Substitutions in an antibody against a bacterial endonuclease domain

Our starting design is an antibody Fv modelled against a PD(D/E)XK endonuclease domain-containing protein from Gammaproteobacteria. Every structure and every effect on binding here comes from computation, not measurement.

Target: MKNKTDVGRIADLDAILKGSVSEYYVASVIAGYGYEIAIVKGIGFDLLAICPETGKTYRIEVKGASKPAKTPNQKPRLQFHVKNIKAKTTDIVAFHYLPTDDLIFFPACSIRDNQTTVAIEIDTGFKKDPYQSWKECFEVLEGSD

Starting design: VH: QVQLQQSGADLVRPGASVKLSCTASGFKFRLRIFHWVKQRPEQGLEWIGRIAPDTGYTKYAPKFQDKATLTADTSSNTAYLQLSSLTSEDTAVYYCGRSMTFDSWGQGTTLTVSS VL: DIVMTQSQKLMSTSVGDRVSITCKASQIDENAVAWYQQKPGQSPKPLIYLATKRHTGVPDRFTGSGSGTDFTLTINNVQSDDLADYFCLQGWDTPRTFGAGTKLELK

Co-folded model of the target and the binder:
Amino acid sequence: MKNKTDVGRIADLDAILKGSVSEYYVASVIAGYGYEIAIVKGIGFDLLAICPETGKTYRIEVKGASKPAKTPNQKPRLQFHVKNIKAKTTDIVAFHYLPTDDLIFFPACSIRDNQTTVAIEIDTGFKKDPYQSWKECFEVLEGSD
Amino acid sequence: QVQLQQSGADLVRPGASVKLSCTASGFKFRLRIFHWVKQRPEQGLEWIGRIAPDTGYTKYAPKFQDKATLTADTSSNTAYLQLSSLTSEDTAVYYCGRSMTFDSWGQGTTLTVSS
Amino acid sequence: DIVMTQSQKLMSTSVGDRVSITCKASQIDENAVAWYQQKPGQSPKPLIYLATKRHTGVPDRFTGSGSGTDFTLTINNVQSDDLADYFCLQGWDTPRTFGAGTKLELK
């Protein structure tokens, strides 16, 4: 029996469900990196990751997109709304493109306080391996200590 | 103290291979990514590639794809740069750097390729 | 590949001056530009990361600014110890690419 929700539902998902799908996907990826992971509700970020080697925790905001913004005569770009992201309450942002599961991680402190969107070009913006981008976030957040 | 200690200067003949080392102390080696950079006076700084020691995963600049091999040994906290088929163009100072921010640099290793 | 262009190879200055060293990226670089200082016979030293943030121990007379494709390292109240080569680096793309450098020297 085909699962109707698996085949065509990305196109039918509105903002209500896209967040949950992206959260579970990103959680599974981070768990595959060897981190303890929890999905969190009502706290202002989406995931909590715990490094097993250090015990440090990381607060992750997940941003999912299902289709590019319409920009005639330009390469397709994903538009992620980041106005709610505050470096005080969030450590890492995950940008997820649901149709392909393309994923990249950015440190939240790289987002300026007045920035409202992050635009990612579909063809080039996900070239970096997600694990590499995850480790680079750690390197920025841990600094030179 | 965060420290990256590189192997000493080396003089090699064309066609040979060499393996340069970068030994880390003062931090958890396997939790960081290591980068290698080539410097020549006329050519400036060139990024060679990076390695994640915990997985061995590497990425290279296209120019160095067939020249350089990066490895790491987590038991000795050491990253390695192997250069093959050496020519006079490989004469340079080579640096290792910690993390994408290069918040720590090794002291550099001078490699001279001379017939 | 992102090309990082430092249009001035050599800049002459005097102690006490304000100097601005520029770096232009061939593509938009979202806050990933870093700056390094290098003196003869020494390894580079980190100054700025994420375009504007100072590394620990860097004097506040060094400031980074810019976004998009145009980035600037500003040195206020230049000291004799600041006479060195200065390089920009884009930090997020692969391959990572350095500017050719700007040498700061006395008039």

Numbering runs sequentially along each chain. Antibody residues are labelled heavy-chain or light-chain; all others belong to the target.

The heavy-chain loops lie along the target's last helix, around Gln132, Lys135, Glu136 and Glu139, and also reach Glu53 and the C-terminal tail. The light-chain loops meet Pro107, Cys109, Ser110, Lys128 and Glu136. Each step modifies the best design so far, which we call the working design.

Light-chain Leu50, in CDR-L2, rests against Ser110. Would Leu50Pro compromise the antibody's hold?

Result: Yes, severely, in the prediction. No reliable binding pose emerges. Proline shortens the side chain and restricts the backbone, which may distort the loop.

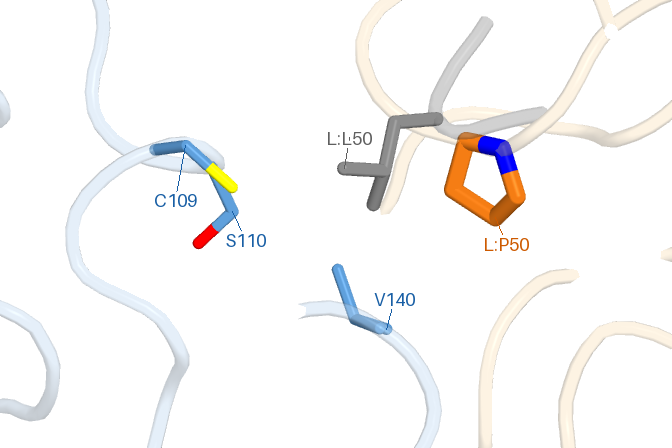
Light-chain Leu50Pro laid onto the earlier pose near Cys109, Ser110 and Val140, with the old side chain gray, the new one orange and target residues blue. In every panel, a dashed line is a polar contact in that particular model; the discussion ignores those that don't recur across predictions.

Light-chain Trp92, in CDR-L3, packs against Pro107 and Glu136, and its backbone hydrogen-bonds to Lys128. Which binds more strongly, Trp92Asn or the working design?

Result: The working design, by a wide predicted margin. The variant's placement is uncertain. Small, polar asparagine probably cannot replace the broad surface of the indole ring.

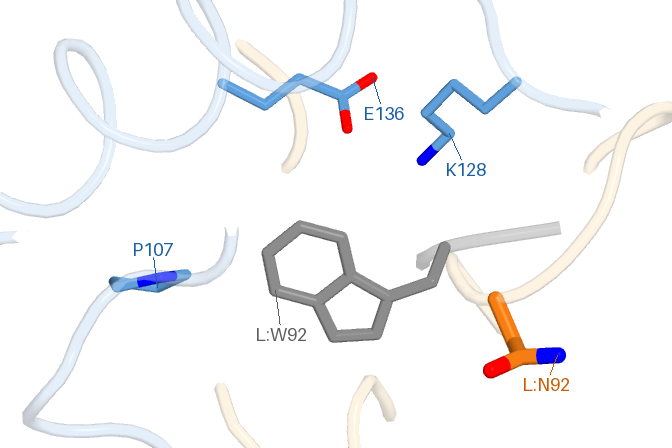
Light-chain Trp92Asn laid onto the earlier pose near Pro107, Lys128 and Glu136.

Heavy-chain Asp54, in CDR-H2, hydrogen-bonds to Tyr131 and forms a salt bridge with Lys135. Is Asp54Val an improvement?

Result: No, it is predicted to be a long step backward. The complex has no dependable pose, plausibly because valine can make neither polar interaction.

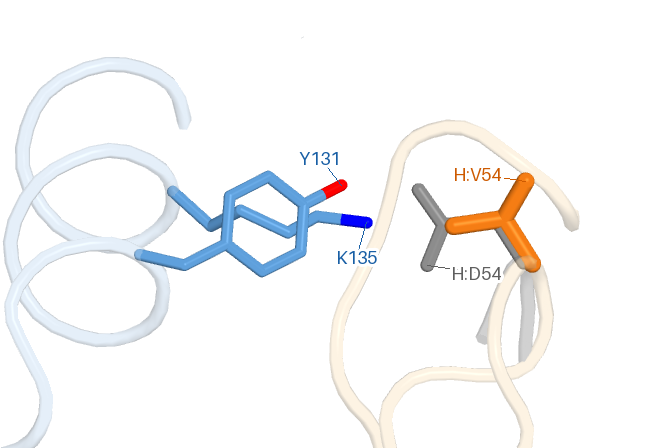
Heavy-chain Asp54Val laid onto the earlier pose near Tyr131 and Lys135.

Heavy-chain Arg50, in CDR-H2, packs against and hydrogen-bonds to Gln132, while heavy-chain Asp103, in CDR-H3, grazes Gly143 and Ser144. Would you expect Arg50Tyr with Asp103Ser to destabilise the complex?

Result: Yes, the modelled complex is greatly destabilised and loses a clear pose. The ring may fit poorly, or the aspartate may support its loop; the pair cannot tell us which.

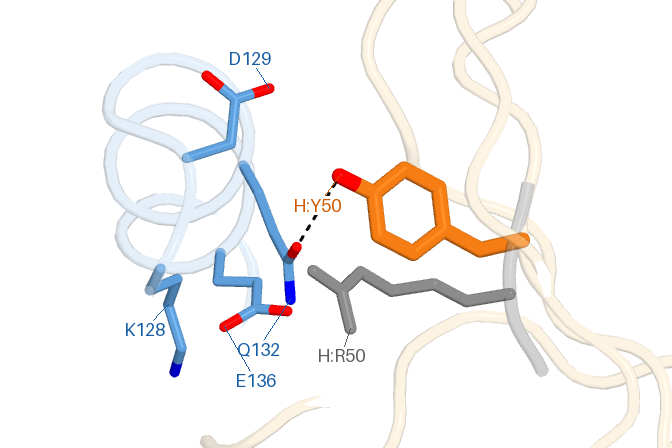
Heavy-chain Arg50Tyr near Lys128, Gln132 and Glu136.

Heavy-chain Ile33, in CDR-H1, lies against Lys135 and Glu139, with a backbone hydrogen bond to the latter. Would Ile33Asp weaken the hold?

Result: Unlikely; the hold is predicted to tighten. Aspartate keeps the backbone bond, forms a salt bridge with Lys135 and hydrogen-bonds to Gln132. Heavy-chain Arg50 also pairs with Glu136. These gains apparently outweigh the like charges of nearby Glu136 and Glu139. Ile33Asp joins the working design.

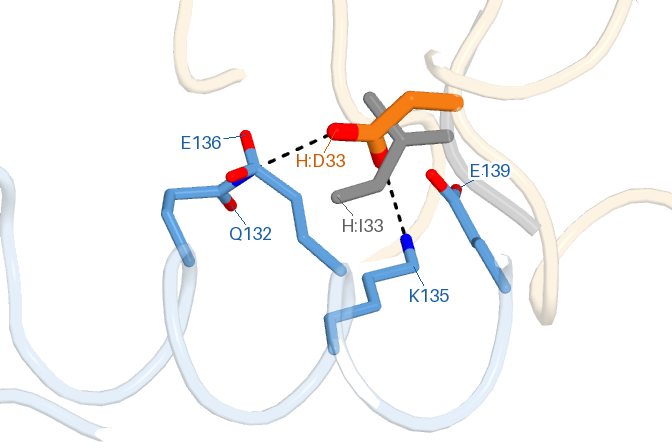
Heavy-chain Ile33Asp among Gln132, Lys135, Glu136 and Glu139.

Heavy-chain Asp54 still engages Tyr131 and Lys135, and light-chain Asn31, in CDR-L1, now sits against Phe106. How does heavy-chain Asp54Ser with light-chain Asn31Asp rank against the working design?

Result: The working design is predicted to bind far more strongly. The new aspartate pairs with Arg112, but the serine makes no lasting contact and the pose shifts. Losing the bridge to Lys135 would fit the earlier valine result, though either substitution could contribute.

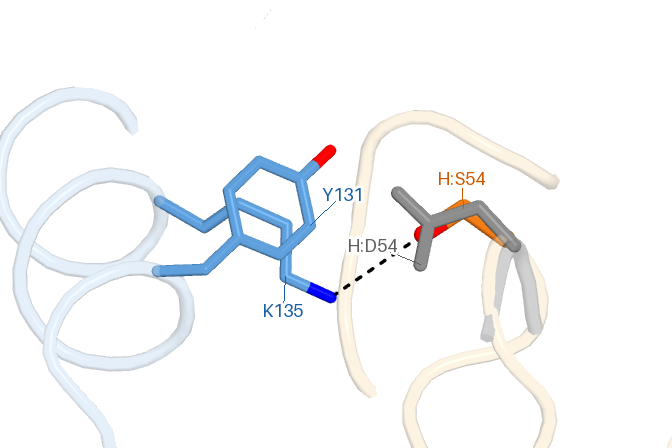
Heavy-chain Asp54Ser near Tyr131 and Lys135.

Heavy-chain Arg32, in CDR-H1, hydrogen-bonds to the Gly143 backbone and forms a salt bridge with Asp145. Does Arg32Ser improve matters?

Result: No, the prediction is much worse, with no settled pose. Serine presumably lacks the reach and charge to engage this acidic end of the target.

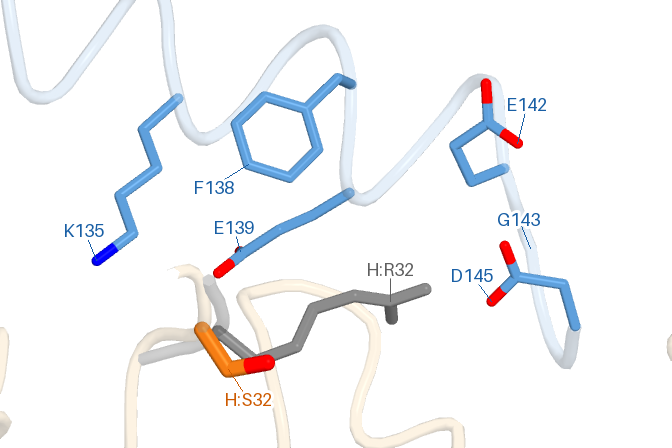
Heavy-chain Arg32Ser laid onto the earlier pose near Glu139, Glu142, Gly143 and Asp145.

Heavy-chain Met100, in CDR-H3, packs against Glu136 and bonds to Glu139 through its backbone. Should Met100Tyr destabilise the complex?

Result: No, predicted stability stays about the same. Tyrosine preserves both interactions while contacts elsewhere reshuffle, suggesting that either large side chain can serve. We keep methionine.

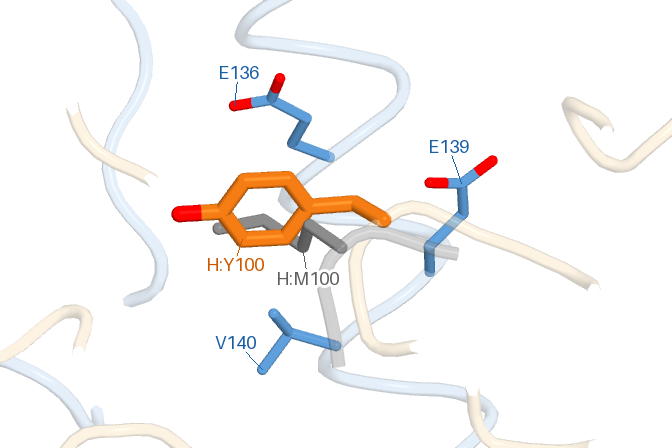
Heavy-chain Met100Tyr beside Glu136, Glu139 and Val140.

Heavy-chain Asp33 engages Gln132, Lys135 and Glu139, while heavy-chain Arg50 pairs with Glu136 close to the like charge of Lys128. Would Asp33Arg with Arg50Gln loosen the hold?

Result: Yes, the predicted hold is far weaker, and no convincing pose remains. Arginine facing Lys135 could turn attraction into repulsion, but this step alone cannot separate the substitutions.

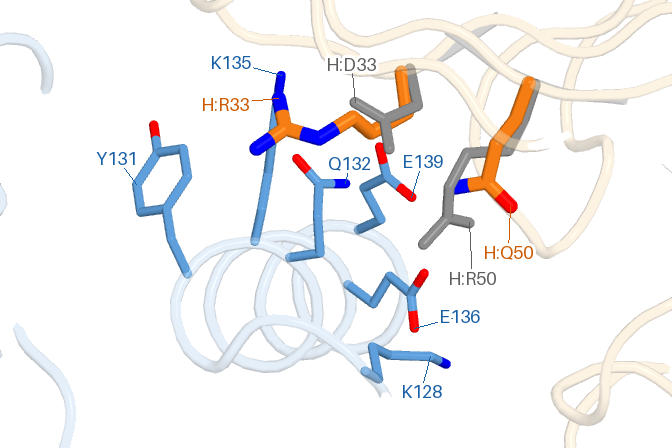
Heavy-chain Asp33Arg and Arg50Gln laid onto the earlier pose near Gln132, Lys135, Glu136 and Glu139.

Heavy-chain Arg98, at the base of CDR-H3, only brushes Gly143, Ser144 and Asp145. Which ranks higher, Arg98Leu or the working design?

Result: The working design, with far stronger predicted binding. The variant cannot be placed reliably. Such faint contacts do not explain this; arginine may shape the loop or complement the acidic tail.

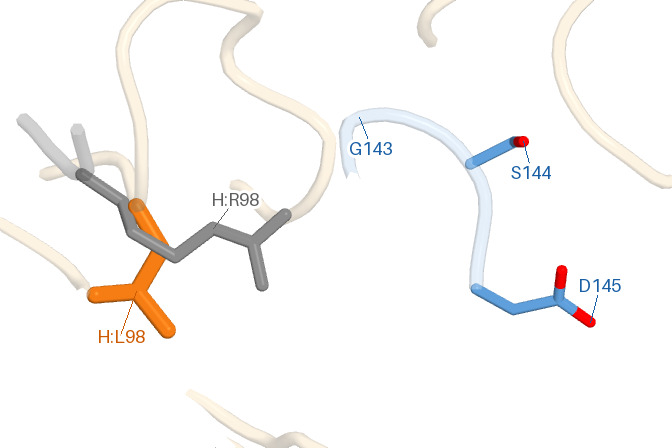
Heavy-chain Arg98Leu near Gly143, Ser144 and Asp145.

Return to heavy-chain Arg50, paired with Glu136 and near Lys128. Is Arg50Gln alone an improvement?

Result: No, it is predicted to be on par. Glutamine only skims Gln132 and Glu136, but light-chain Arg96 picks up a salt bridge to Glu136, perhaps compensating. This points to heavy-chain Asp33Arg as the main liability in the earlier pair. We keep arginine.

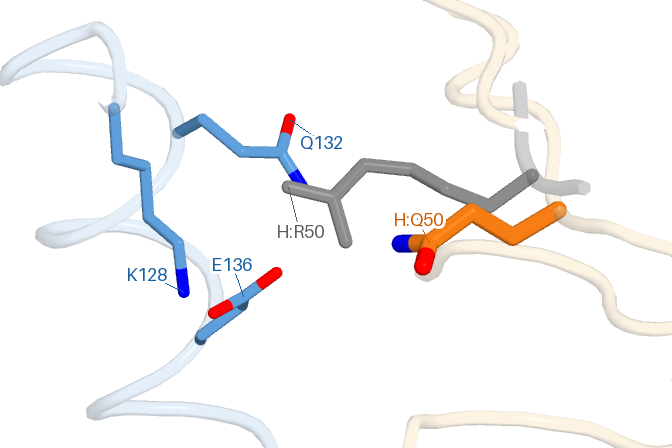
Heavy-chain Arg50Gln near Lys128, Gln132 and Glu136.

Heavy-chain Ser99, in CDR-H3, sits against Glu139, and light-chain Lys53, in CDR-L2, against Cys109. Would you expect heavy-chain Ser99His with light-chain Lys53Thr to unsettle the complex?

Result: Yes, the predicted destabilisation is large, leaving the pose unresolved. Histidine may crowd Glu139, or threonine may fall short of Cys109; neither is tested alone.

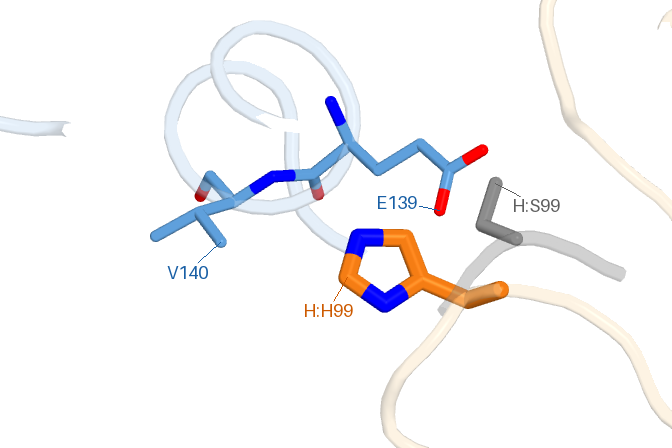
Heavy-chain Ser99His near Glu139 and Val140.

Heavy-chain Arg32 binds Gly143 and Asp145, and heavy-chain Arg98 lightly touches the same tail. Would Arg32His with Arg98Val compromise the hold?

Result: Yes, badly, according to the model, which finds no trustworthy pose. This fits both earlier single replacements and again suggests that these arginines matter.

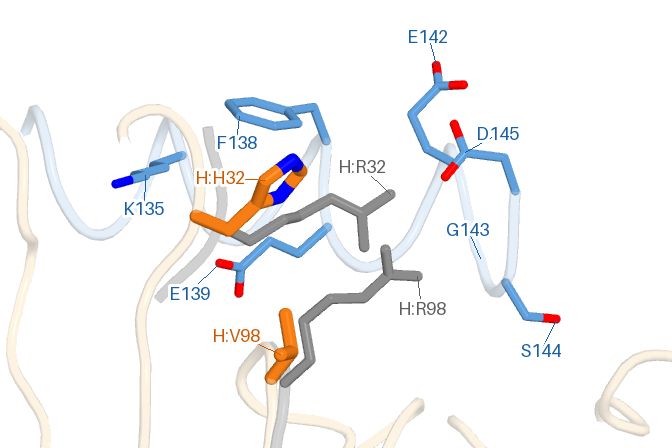
Heavy-chain Arg32His and Arg98Val laid onto the earlier pose near Glu139, Gly143, Ser144 and Asp145.

Light-chain Tyr49, a framework residue, packs against Val140. Which binds more strongly, Tyr49Phe or the working design?

Result: Neither; the predictions look equivalent. Phenylalanine still covers Val140, so the hydroxyl seems dispensable. Light-chain Asp93 gains a salt bridge to Lys128 without evident benefit, and we keep tyrosine.

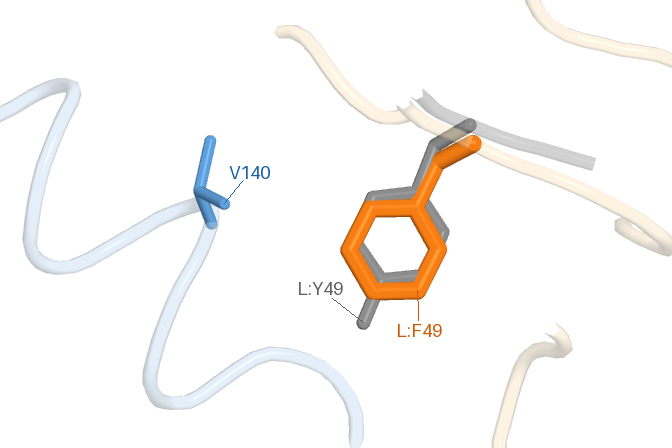
Light-chain Tyr49Phe beside Val140.

Heavy-chain Leu31, in CDR-H1, grazes Glu53 and Lys135, while heavy-chain Ala52, in CDR-H2, grazes Gln132 and Lys135. Is Leu31Trp with Ala52Trp an improvement?

Result: No, it is a large predicted setback, with no stable placement. One or both rings may crowd the polar contacts around Lys135.

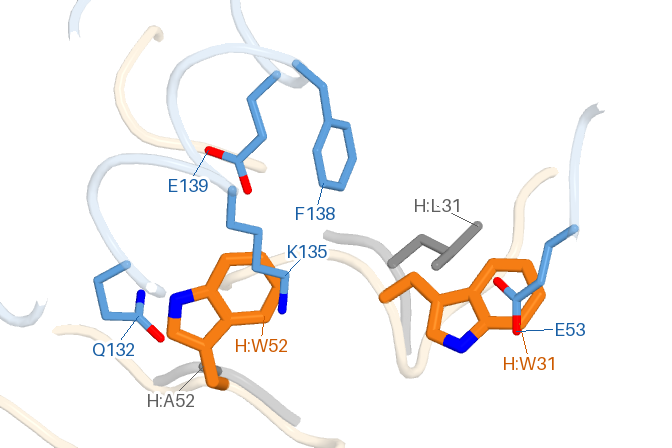
Heavy-chain Leu31Trp and Ala52Trp laid onto the earlier pose near Glu53, Gln132, Lys135 and Phe138.

Light-chain Glu30, in CDR-L1, makes no consistent contact with the target. Would Glu30Tyr destabilise the complex?

Result: No, the complex is predicted to be stabilised. Tyrosine packs against Phe106, Ile120 and Gly125 and hydrogen-bonds to the Glu121 backbone, while light-chain Ile28 gains contact with Glu121. A ring probably suits this largely nonpolar patch better than a carboxylate, even though some contacts elsewhere lapse. Glu30Tyr is carried forward.

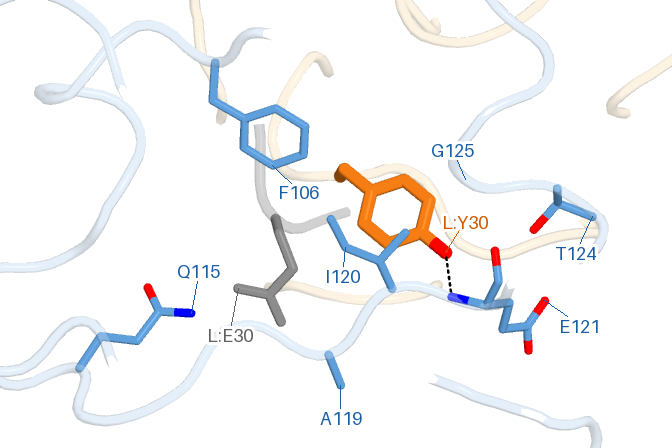
Light-chain Glu30Tyr beside Phe106, Ile120, Glu121 and Gly125.

Heavy-chain Thr101, in CDR-H3, just reaches Val140, and light-chain Ala32, in CDR-L1, has no regular target contact. Would heavy-chain Thr101Leu with light-chain Ala32Tyr weaken the hold?

Result: Unlikely; the predicted hold tightens. Leucine still only brushes Val140, whereas tyrosine packs against Pro107, and heavy-chain Arg32 moves its hydrogen bond from Gly143 to the Glu139 backbone. Ring-on-proline packing is a plausible contributor, but neither substitution is isolated. Both are kept.

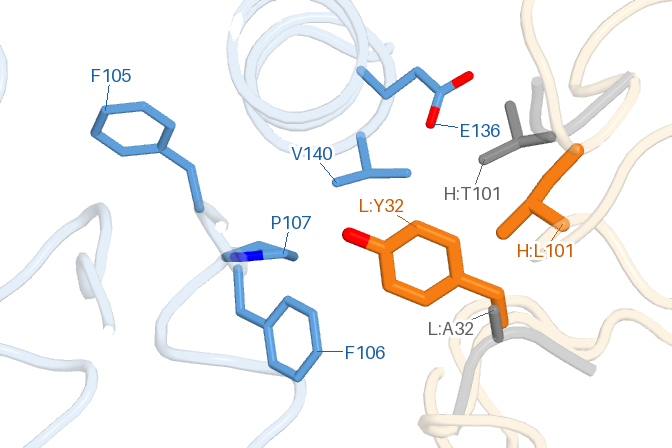
Light-chain Ala32Tyr and heavy-chain Thr101Leu near Phe106, Pro107 and Val140.

The best design overall therefore carries heavy-chain Ile33Asp and Thr101Leu with light-chain Glu30Tyr and Ala32Tyr. Its interface is confidently modelled, and its predicted binding is far better than the starting design's.

Final design: VH: QVQLQQSGADLVRPGASVKLSCTASGFKFRLRDFHWVKQRPEQGLEWIGRIAPDTGYTKYAPKFQDKATLTADTSSNTAYLQLSSLTSEDTAVYYCGRSMLFDSWGQGTTLTVSS VL: DIVMTQSQKLMSTSVGDRVSITCKASQIDYNYVAWYQQKPGQSPKPLIYLATKRHTGVPDRFTGSGSGTDFTLTINNVQSDDLADYFCLQGWDTPRTFGAGTKLELK

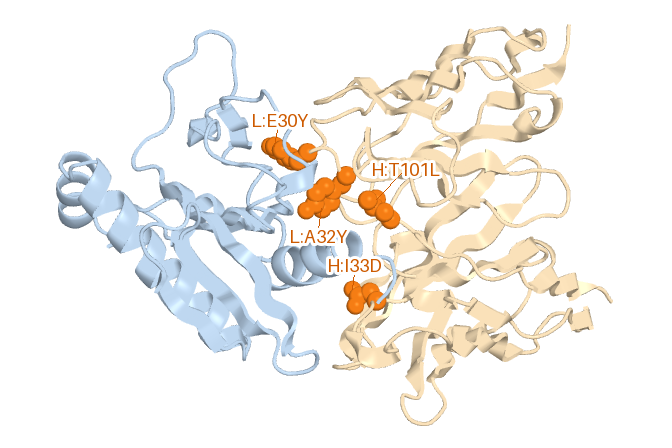
The whole final complex, with the target pale blue, the antibody pale orange and the side chains that differ from the start as orange spheres.

So what does this target want? Along its last helix, the predictions favor aspartates at heavy-chain 33 and 54, both pairing with Lys135, and arginines at heavy-chain 32 and 98, near the acidic C-terminal end. Around Ile104, Phe106, Pro107 and Ile120 they favor aromatic rings: tryptophan at light-chain 92, tyrosine at light-chain 30 and, less certainly, tyrosine at light-chain 32. Light-chain Leu50 is best kept against Ser110 and Val140.

The predictions tolerate glutamine at heavy-chain 50, tyrosine at heavy-chain 100 and phenylalanine at light-chain 49. They disfavor proline at light-chain 50, a small polar residue at light-chain 92, and removal of the favored charges. Paired substitutions also caution against positive charge at heavy-chain 33 and added bulk at heavy-chain 31, 52 and 99.